# Antibody Fv against a rhodanese-like domain-containing protein

The target is a rhodanese-like domain-containing protein from Candidatus Competibacteraceae bacterium, possibly just one domain of it.

Target sequence: MSLRKIAIAVGLLLTAVAGAEPVQDIDNTQLQDLIAAGVPVIDVRTAGEWQQTGIIAGSHLMTFFDEQGKYDAQGWLQALQRIAQPDQPVALICATGGRTKAIGQFLNTQVGYQQVYNVGEGIYAWMKAGHEVVPVE

Starting Fv, with heavy (HC) and light (LC) chains each numbered sequentially: VH: EVQLVESGGGLVQPGGSLRLSCAASGYPLFFDDLHWVRQAPGKGLEWVGMISPYSGFTRFNPNFKDRFTISADTSKNTAYLQMNSLRAEDTAVYYCATDRDGGFGLDYWGQGTLVTVSS VL: DIQMTQSPSSLSASVGDRVTITCKSSQSVLHPVLGLNLLAWYQQKPGKAPKLLIYWASDLESGVPSRFSGSGSGTDFTLTISSLQPEDFATYYCQQSNSDPLTFGQGTKVEIK

In silico complex, binder last:
């Protein structure tokens, strides 16, 4: 119970009412709090995008949609499960939050992830606010 | 605030060429897909195609693939529609519009630029 | 190509009326992995660009009045205006993004009497 209270106290709450949408769009301050709490951040962009902008330090780099929009959802999910199980929180980031809102909905409604956070304006808002990015190694 | 402004429309003869521009401000085009949609006078909406400005990857309505090309110059924050071998039925208002990189639909639109193909 | 057919082509209604517009697709617009209906609704007023109202069949775009709602799945979709207002005079389009080319319905013109 204490670990779940700590995760909730990071300022991100799923609704208290059954049937509420569990995928939550979060801002940069909420993302910083999740990172500080040890919540994994999944960057779903392409390798070219990471090279162009950099990444948030410590992000897990896991392309979901390639440049043609193709995907391998089962393979991607297997990689995700090595990082976070469905009962563990996960934060998703892409360029401006569109891909990750769709992927977050998939994780929540089809796979059963209970705490999915979408960075609602993506890496663009992170960089515009002056937060650091690091190069891809 | 996001703004998209189309330009380059005008009168052109059949068989001619025209290049439309879509200049974005308030946000870098690099981050989102950019679509071209047209509307003939008194008619509905028709998707022309799109570009992912980062990669240069394009998708087209097959009706236009042989005559139209889409490009972007991220340093100028501008996308382009090159139209060749124009026909009278290409007369339309041409809009550019963005998609927040995930099939959300087209959330920001320019006001359009009119292309008239007539002798 | 996925054909999108709207009904009716036009309608007239009074302020305060409930209005429904249907959109049928020739193939499913349900994304088989994401479980999302990739269907959007747009409003277009004369001389203006279209405005996104609804995405994923039922999700309301930010800043759109709550009197607009969307429903349906697979191939059959409905846009509802629960209490028609004078500013709702417009043409409405559905659009699928599940398969290229992206395609729009032919439009439904809503006239206020």
């Amino acid at each position: 119970m204490s670990l779940r209270k700590i995760a909730i106290a990071v300022g991100l709450l799923l609704t208290a009412v059954a049937g509420a949408e569990p995928v939550q769009d979060i801002d940069n301050t909420q993302l910083q709090d999740l990172i500080a709490a040890g919540v994994p951040v999944i960057d779903v962009r392409t390798a070219g995008e990471w090279q162009q902008t950099g990444i948030i330090a410590g992000s897990h780099l896991m392309t979901f949609f390639d440049e043609q929009g193709k995907y391998d959802a089962q393979g991607w999910l297997q990689a995700l499960q090595r990082i976070a199980q469905p009962d563990q929180p996960v934060a998703l980031i892409c360029a401006t939050g569109g891909r990750t809102k769709a992927i977050g909905q998939f994780l929540n409604t089809q796979v059963g992830y209970q705490q999915v956070y979408n960075v609602g304006e993506g890496i663009y808002a992170w960089m515009k606010a002056g937060h650091e990015v690091v190069p891809v190694e | 605030e996001v703004q998209l402004v189309e330009s380059g429309g005008g009168l052109v003869q059949p068989g001619g060429s025209l290049r439309l521009s879509c200049a974005a401000s308030g946000y870098p085009l690099f981050f989102d897909d950019l679509h071209w949609v047209r509307q003939a006078p008194g008619k509905g909406l028709e998707w022309v195609g799109m570009i992912s400005p980062y990669s240069g990857f394009t998708r087209f309505n097959p009706n236009f693939k042989d005559r139209f090309t889409i490009s972007a110059d991220t340093s100028k924050n501008t996308a382009y529609l090159q139209m060749n071998s124009l026909r009278a039925e290409d007369t339309a208002v041409y809009y550019c519009a963005t998609d927040r990189d995930g099939g959300f639909g087209l959330d920001y639109w320019g006001q359009g630029t009119l292309v008239t193909v007539s002798s | 190509d996925i054909q999108m057919t709207q009904s009716p082509s036009s309608l007239s209604a009074s302020v305060g009326d409930r209005v429904t517009i249907t959109c049928k697709s020739s193939q499913s617009v349900l994304h088989p992995v994401l479980g999302l209906n990739l269907l959007a609704w747009y409003q277009q007023k004369p001389g203006k660009a279209p405005k996104l109202l609804i995405y994923w069949a039922s999700d309301l775009e930010s800043g759109v009045p709550s009197r607009f709602s969307g429903s349906g799945s697979g191939t059959d979709f409905t846009l509802t205006i629960s209490s028609l207002q004078p500013e709702d005079f417009a043409t409405y389009y559905c659009q699928q993004s599940n398969s290229d080319p992206l395609t729009f319905g032919q439009g439904t013109k809503v006239e206020i009497k």

All structures and binding effects here are computed predictions that only experiments could confirm.

## Trial 1: HC D101G/LC H31M

HC D101G/LC H31M is far more likely to bind than the starting design, by the model, and becomes the incumbent. In CDR-H3, HC Asp101 forms a salt bridge with target Arg99 and hydrogen bonds to the Gly98 and Arg99 backbone; glycine only grazes them. In CDR-L1, LC Met31 trades histidine's hydrogen bond to target Tyr71 for packing against both Phe65 and Tyr71. LC Pro32 and Leu34 also pick up Tyr71, while LC Val33 leaves it. Flexible, nonpolar methionine plausibly suits this aromatic loop, though either substitution could drive the gain.

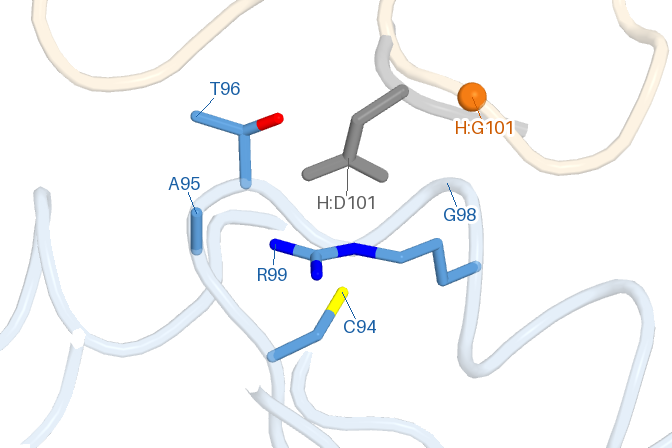
HC D101G near target Thr96, Gly98 and Arg99, with the old side chain gray, the new one orange and target residues blue. Throughout, dashed lines are the polar contacts of just the one model drawn; the text counts only contacts that most of the models share.

## Trial 2: HC R100S/LC G35R

HC R100S/LC G35R is far inferior to the incumbent by the score. HC Arg100 hydrogen-bonds to the backbone of target Thr96 and Gly120, and the shorter serine loses both bonds. LC Arg35 reaches target Gln110, where glycine had no stable contact. The lost bonds, or reduced CDR-L1 flexibility, may outweigh that addition.

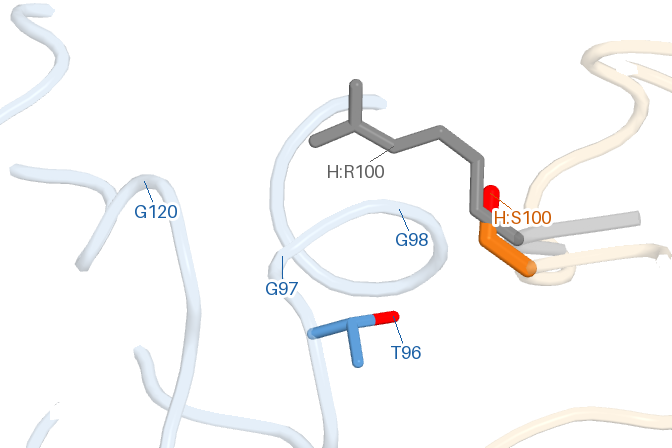
HC R100S near target Thr96, Gly98 and Gly120.

## Trial 3: HC D33F/Y54S

The model rates HC D33F/Y54S less likely to bind. In CDR-H2, HC Tyr54 rests on target Glu49, which serine hardly reaches, although HC Ser55 gains contact with target Glu67. Neither residue at HC 33 touches the target consistently, so any effect there is probably indirect.

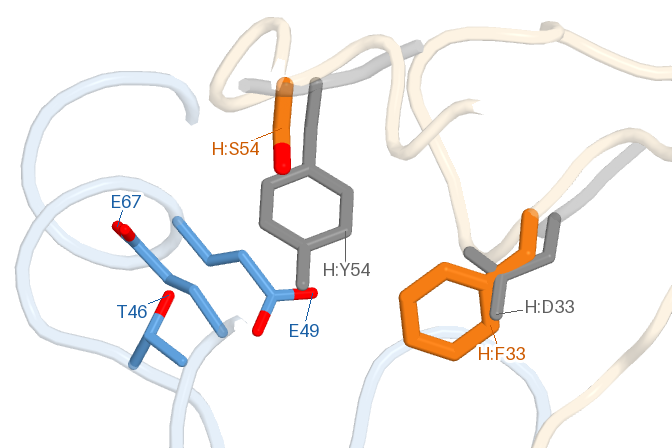
HC Y54S and D33F with target Thr46, Glu49 and Glu67.

## Trial 4: HC Y27L/G101L

By the score, HC Y27L/G101L is much inferior. The variant has no reliable pose, so its contacts are unknown. Leucine may cover target Tyr124 less well than HC Tyr27 in CDR-H1, or may crowd target Gly98 and Arg99 at HC 101.

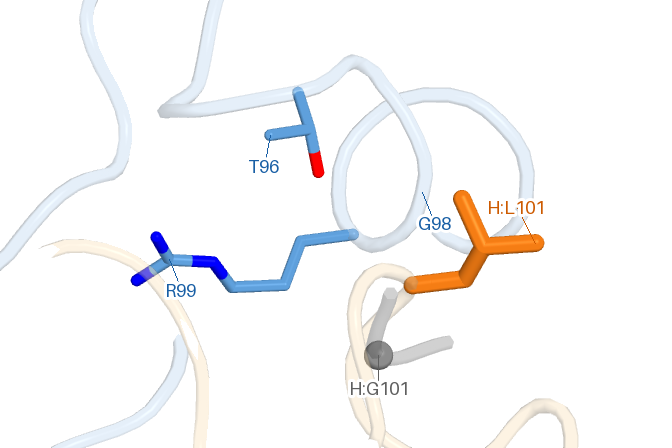
HC G101L near target Thr96, Gly98 and Arg99.

## Trial 5: HC Y54R

HC Y54R is more likely to bind, by the model, and is carried forward. HC Arg54 keeps tyrosine's packing on the helical target residue Glu49 and adds a salt bridge. That pairing probably outweighs the nearby positive charge of target Arg99 and two lost contacts, HC Phe30 with target Thr53 and HC Phe57 with target Glu67.

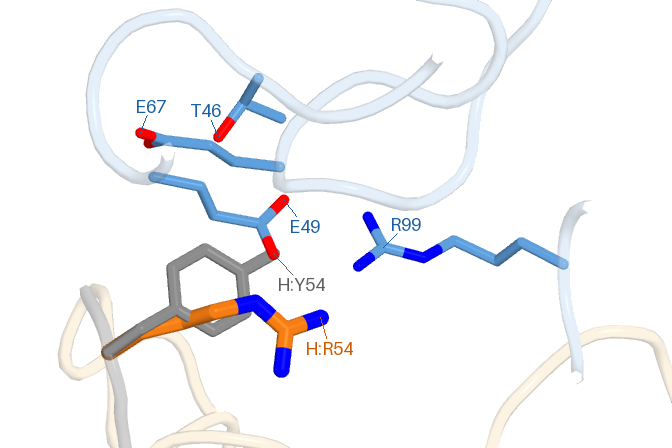
HC Y54R near target Glu49, Glu67 and Arg99.

## Trial 6: HC R54S/G101D

HC R54S/G101D is inferior by the score. HC Ser54 gives up the salt bridge to target Glu49. HC Asp101 bridges to target Arg99 and hydrogen-bonds along the backbone from Thr96 to Arg99. These added bonds bring no net gain, perhaps because burying a carboxylate is costly, though the two effects cannot be separated.

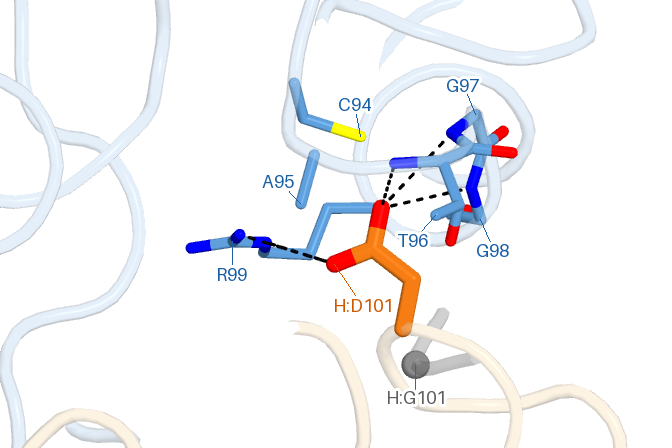
HC G101D beside target Cys94 through Arg99.

## Trial 7: HC F57Y/LC L34H

With HC F57Y/LC L34H, binding is far less likely, by the model, and no dependable pose emerges. In the incumbent, HC Phe57 lies against target Gln68, and LC Leu34 sits among target Phe64, Tyr71 and Phe106. Polar histidine may suit that hydrophobic cluster poorly, but the new hydroxyl at HC 57 could also contribute.

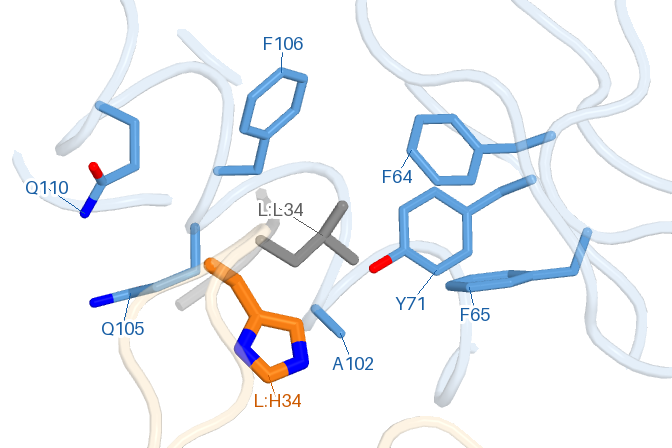
LC L34H among target Phe64, Phe65, Tyr71 and Phe106.

## Trial 8: HC F30L/LC W56E

The score marks HC F30L/LC W56E as far inferior, and its placement is uncertain. HC Phe30 had contacted target Gln52, while LC Trp56 in CDR-L2 covered Lys101, Ala102 and Gln105 on a target helix. Glutamate could in principle pair with that lysine, but losing the two aromatic surfaces probably costs more.

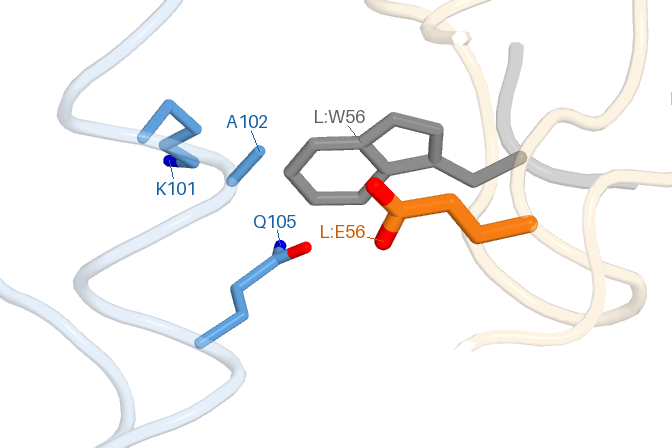
LC W56E near target Lys101, Ala102 and Gln105.

## Trial 9: HC G102R/LC W56R

HC G102R/LC W56R is much less likely to bind, according to the model, which cannot place it reliably. HC Gly102 in CDR-H3 only brushes target Gly98, Arg99 and Ala102. The substitutions add bulk there, remove the LC tryptophan's ring and may put positive charges near target Arg99 and Lys101.

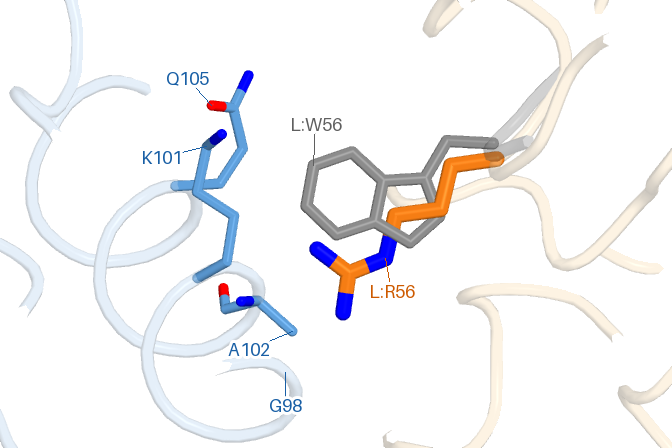
LC W56R, laid onto the earlier design's pose, near target Lys101, Ala102 and Gln105.

## Trial 10: HC G102W

On its own, HC G102W is far inferior by the score and yields no trustworthy pose. Glycine's faint contact with target Gly98, Arg99 and Ala102 therefore need not mean spare room. The loop may pass too close for a large side chain, or need a backbone shape that favors glycine.

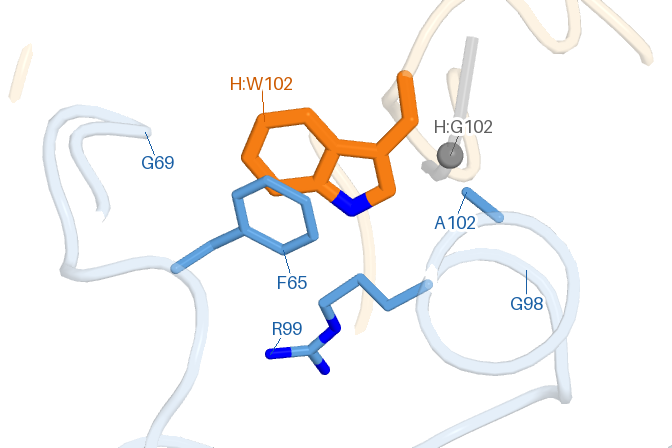
HC G102W near target Phe65, Gly98, Arg99 and Ala102.

## Trial 11: HC G101D/LC M31H

HC G101D/LC M31H, which restores two starting residues, is far less likely to bind, by the model. HC Asp101 regains its salt bridge with target Arg99, but LC His31 touches Tyr71 without reaching Phe65. LC Pro32 loses its hydrogen bond to target Tyr71, and LC Leu34 leaves Phe64 and Tyr71 while gaining Ala102. This mirrors trial 1 and suggests that CDR-L1 packing matters more than the salt bridge.

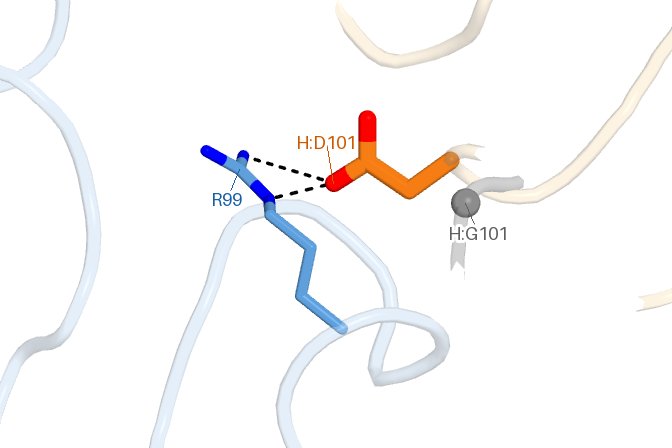
HC G101D beside target Arg99.

## Trial 12: HC R54S/F104E

HC R54S/F104E is superior by the score and becomes the incumbent. HC Ser54 exchanges the salt bridge to target Glu49 for a backbone hydrogen bond to Gln52. In CDR-H3, HC Glu104 keeps phenylalanine's contact with target Gly98 but loses Lys101. The exchange may ease repulsion from target Arg99 and add a favorable negative charge nearby, although HC Glu104 forms no salt bridge. Serine at HC 54 also appears in trials 3 and 6, so its effect may depend on the accompanying substitution.

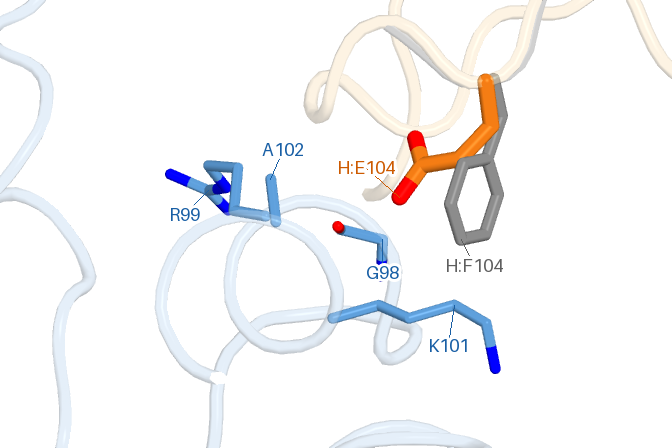
HC F104E near target Gly98, Arg99 and Lys101.

## Trial 13: HC G102L/LC Y55L

By the model, HC G102L/LC Y55L is much less likely to bind. HC Leu102 packs against target Phe65 and Ala102, and HC Arg100 regains backbone hydrogen bonds to target Thr96 and Gly120. However, LC Leu34 loses target Tyr71, and leucine at framework position LC 55 scarcely reaches target Lys101, which tyrosine contacted. Bulk at HC 102 may unsettle the neighboring LC packing.

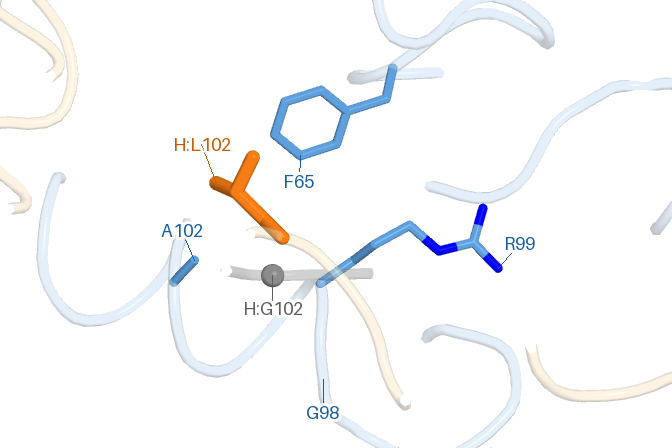
HC G102L near target Phe65, Arg99 and Ala102.

## Trial 14: HC Y27I/D32E

HC Y27I/D32E is about level with the incumbent by the score and is not kept. HC Ile27 still meets target Tyr124, and HC Glu32 preserves aspartate's hydrogen bond to target Thr96, though not its packing. Retaining these main contacts probably explains CDR-H1's tolerance.

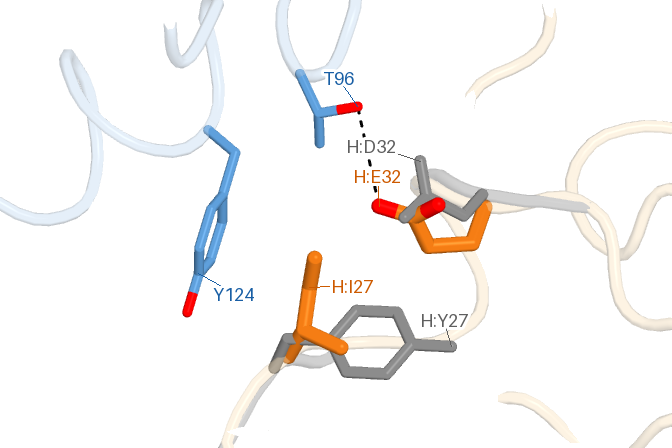
HC Y27I and D32E near target Tyr124 and Thr96, with the old binder laid onto the new pose.

## Trial 15: HC F57S/G102F

HC F57S/G102F comes out far inferior by the score, without a settled pose. Serine removes the HC ring that lay against target Gln68. Phenylalanine at HC 102 may crowd target Gly98, Arg99 and Ala102, as suspected for tryptophan.

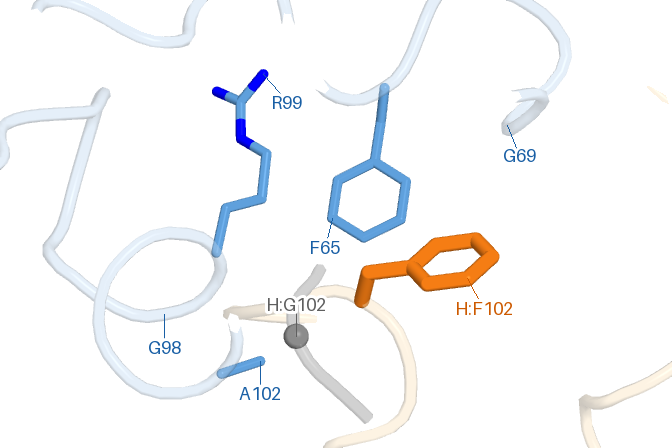
HC G102F near target Phe65, Gly98, Arg99 and Ala102.

## Trial 16: HC F57L/G101P

The model finds HC F57L/G101P far less likely to bind. HC Pro101 packs on target Arg99 and makes a backbone hydrogen bond with it, while HC Leu57 only skims target Gln68. The pose shifts, separating HC Phe31, Asp32 and Ser55 from target Thr53, Thr96 and Glu67, respectively. Proline's rigidity or the missing ring could be responsible.

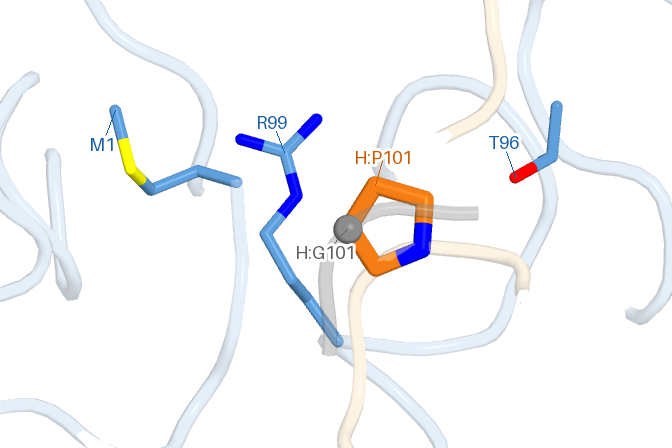
HC G101P near target Thr96 and Arg99.

## Final design

The best design, from trial 12, carries HC Y54S/D101G/F104E and LC H31M. By the model, it is far more likely to bind than the start, and its interface is confidently predicted.

Final sequence: VH: EVQLVESGGGLVQPGGSLRLSCAASGYPLFFDDLHWVRQAPGKGLEWVGMISPSSGFTRFNPNFKDRFTISADTSKNTAYLQMNSLRAEDTAVYYCATDRGGGEGLDYWGQGTLVTVSS VL: DIQMTQSPSSLSASVGDRVTITCKSSQSVLMPVLGLNLLAWYQQKPGKAPKLLIYWASDLESGVPSRFSGSGSGTDFTLTISSLQPEDFATYYCQQSNSDPLTFGQGTKVEIK

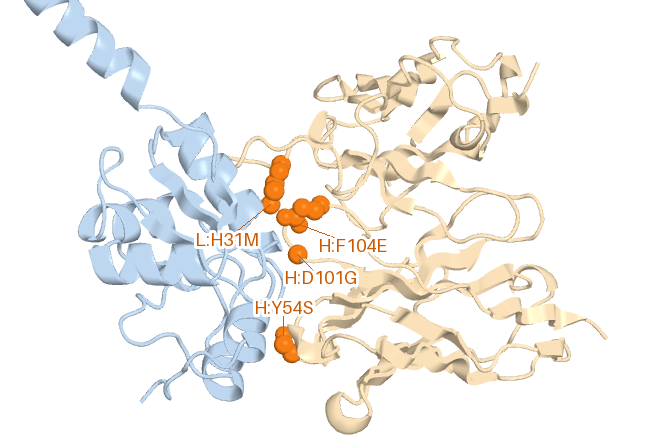
The final complex, with the target pale blue, the binder pale orange and side chains that differ from the start as orange spheres.

## What this target wants

The predictions favor nonpolar CDR-L1 side chains, LC Met31, Val33 and Leu34, against target Phe64, Phe65, Tyr71 and Phe106. They also favor keeping aromatics: LC Tyr55 and Trp56 on the target's Lys101 helix, and HC Phe30 and Phe57 on target Gln52 and Gln68. Most of this evidence comes from paired substitutions.

In CDR-H1, HC Tyr27, Pro28 and Phe31 cover target Tyr124, and HC Asp32 hydrogen-bonds to target Thr96; isoleucine at HC 27 and glutamate at HC 32 are tolerated together. HC 54 can take arginine to pair with target Glu49, or serine when accompanied by HC Glu104.

Near target Gly98 and Arg99, the predictions favor glycine at HC 101 and 102, with HC Arg100 retained. They argue against bulk at HC 102, against replacing LC Trp56 with a charged residue, and against pursuing a salt bridge to target Arg99 at the expense of hydrophobic packing.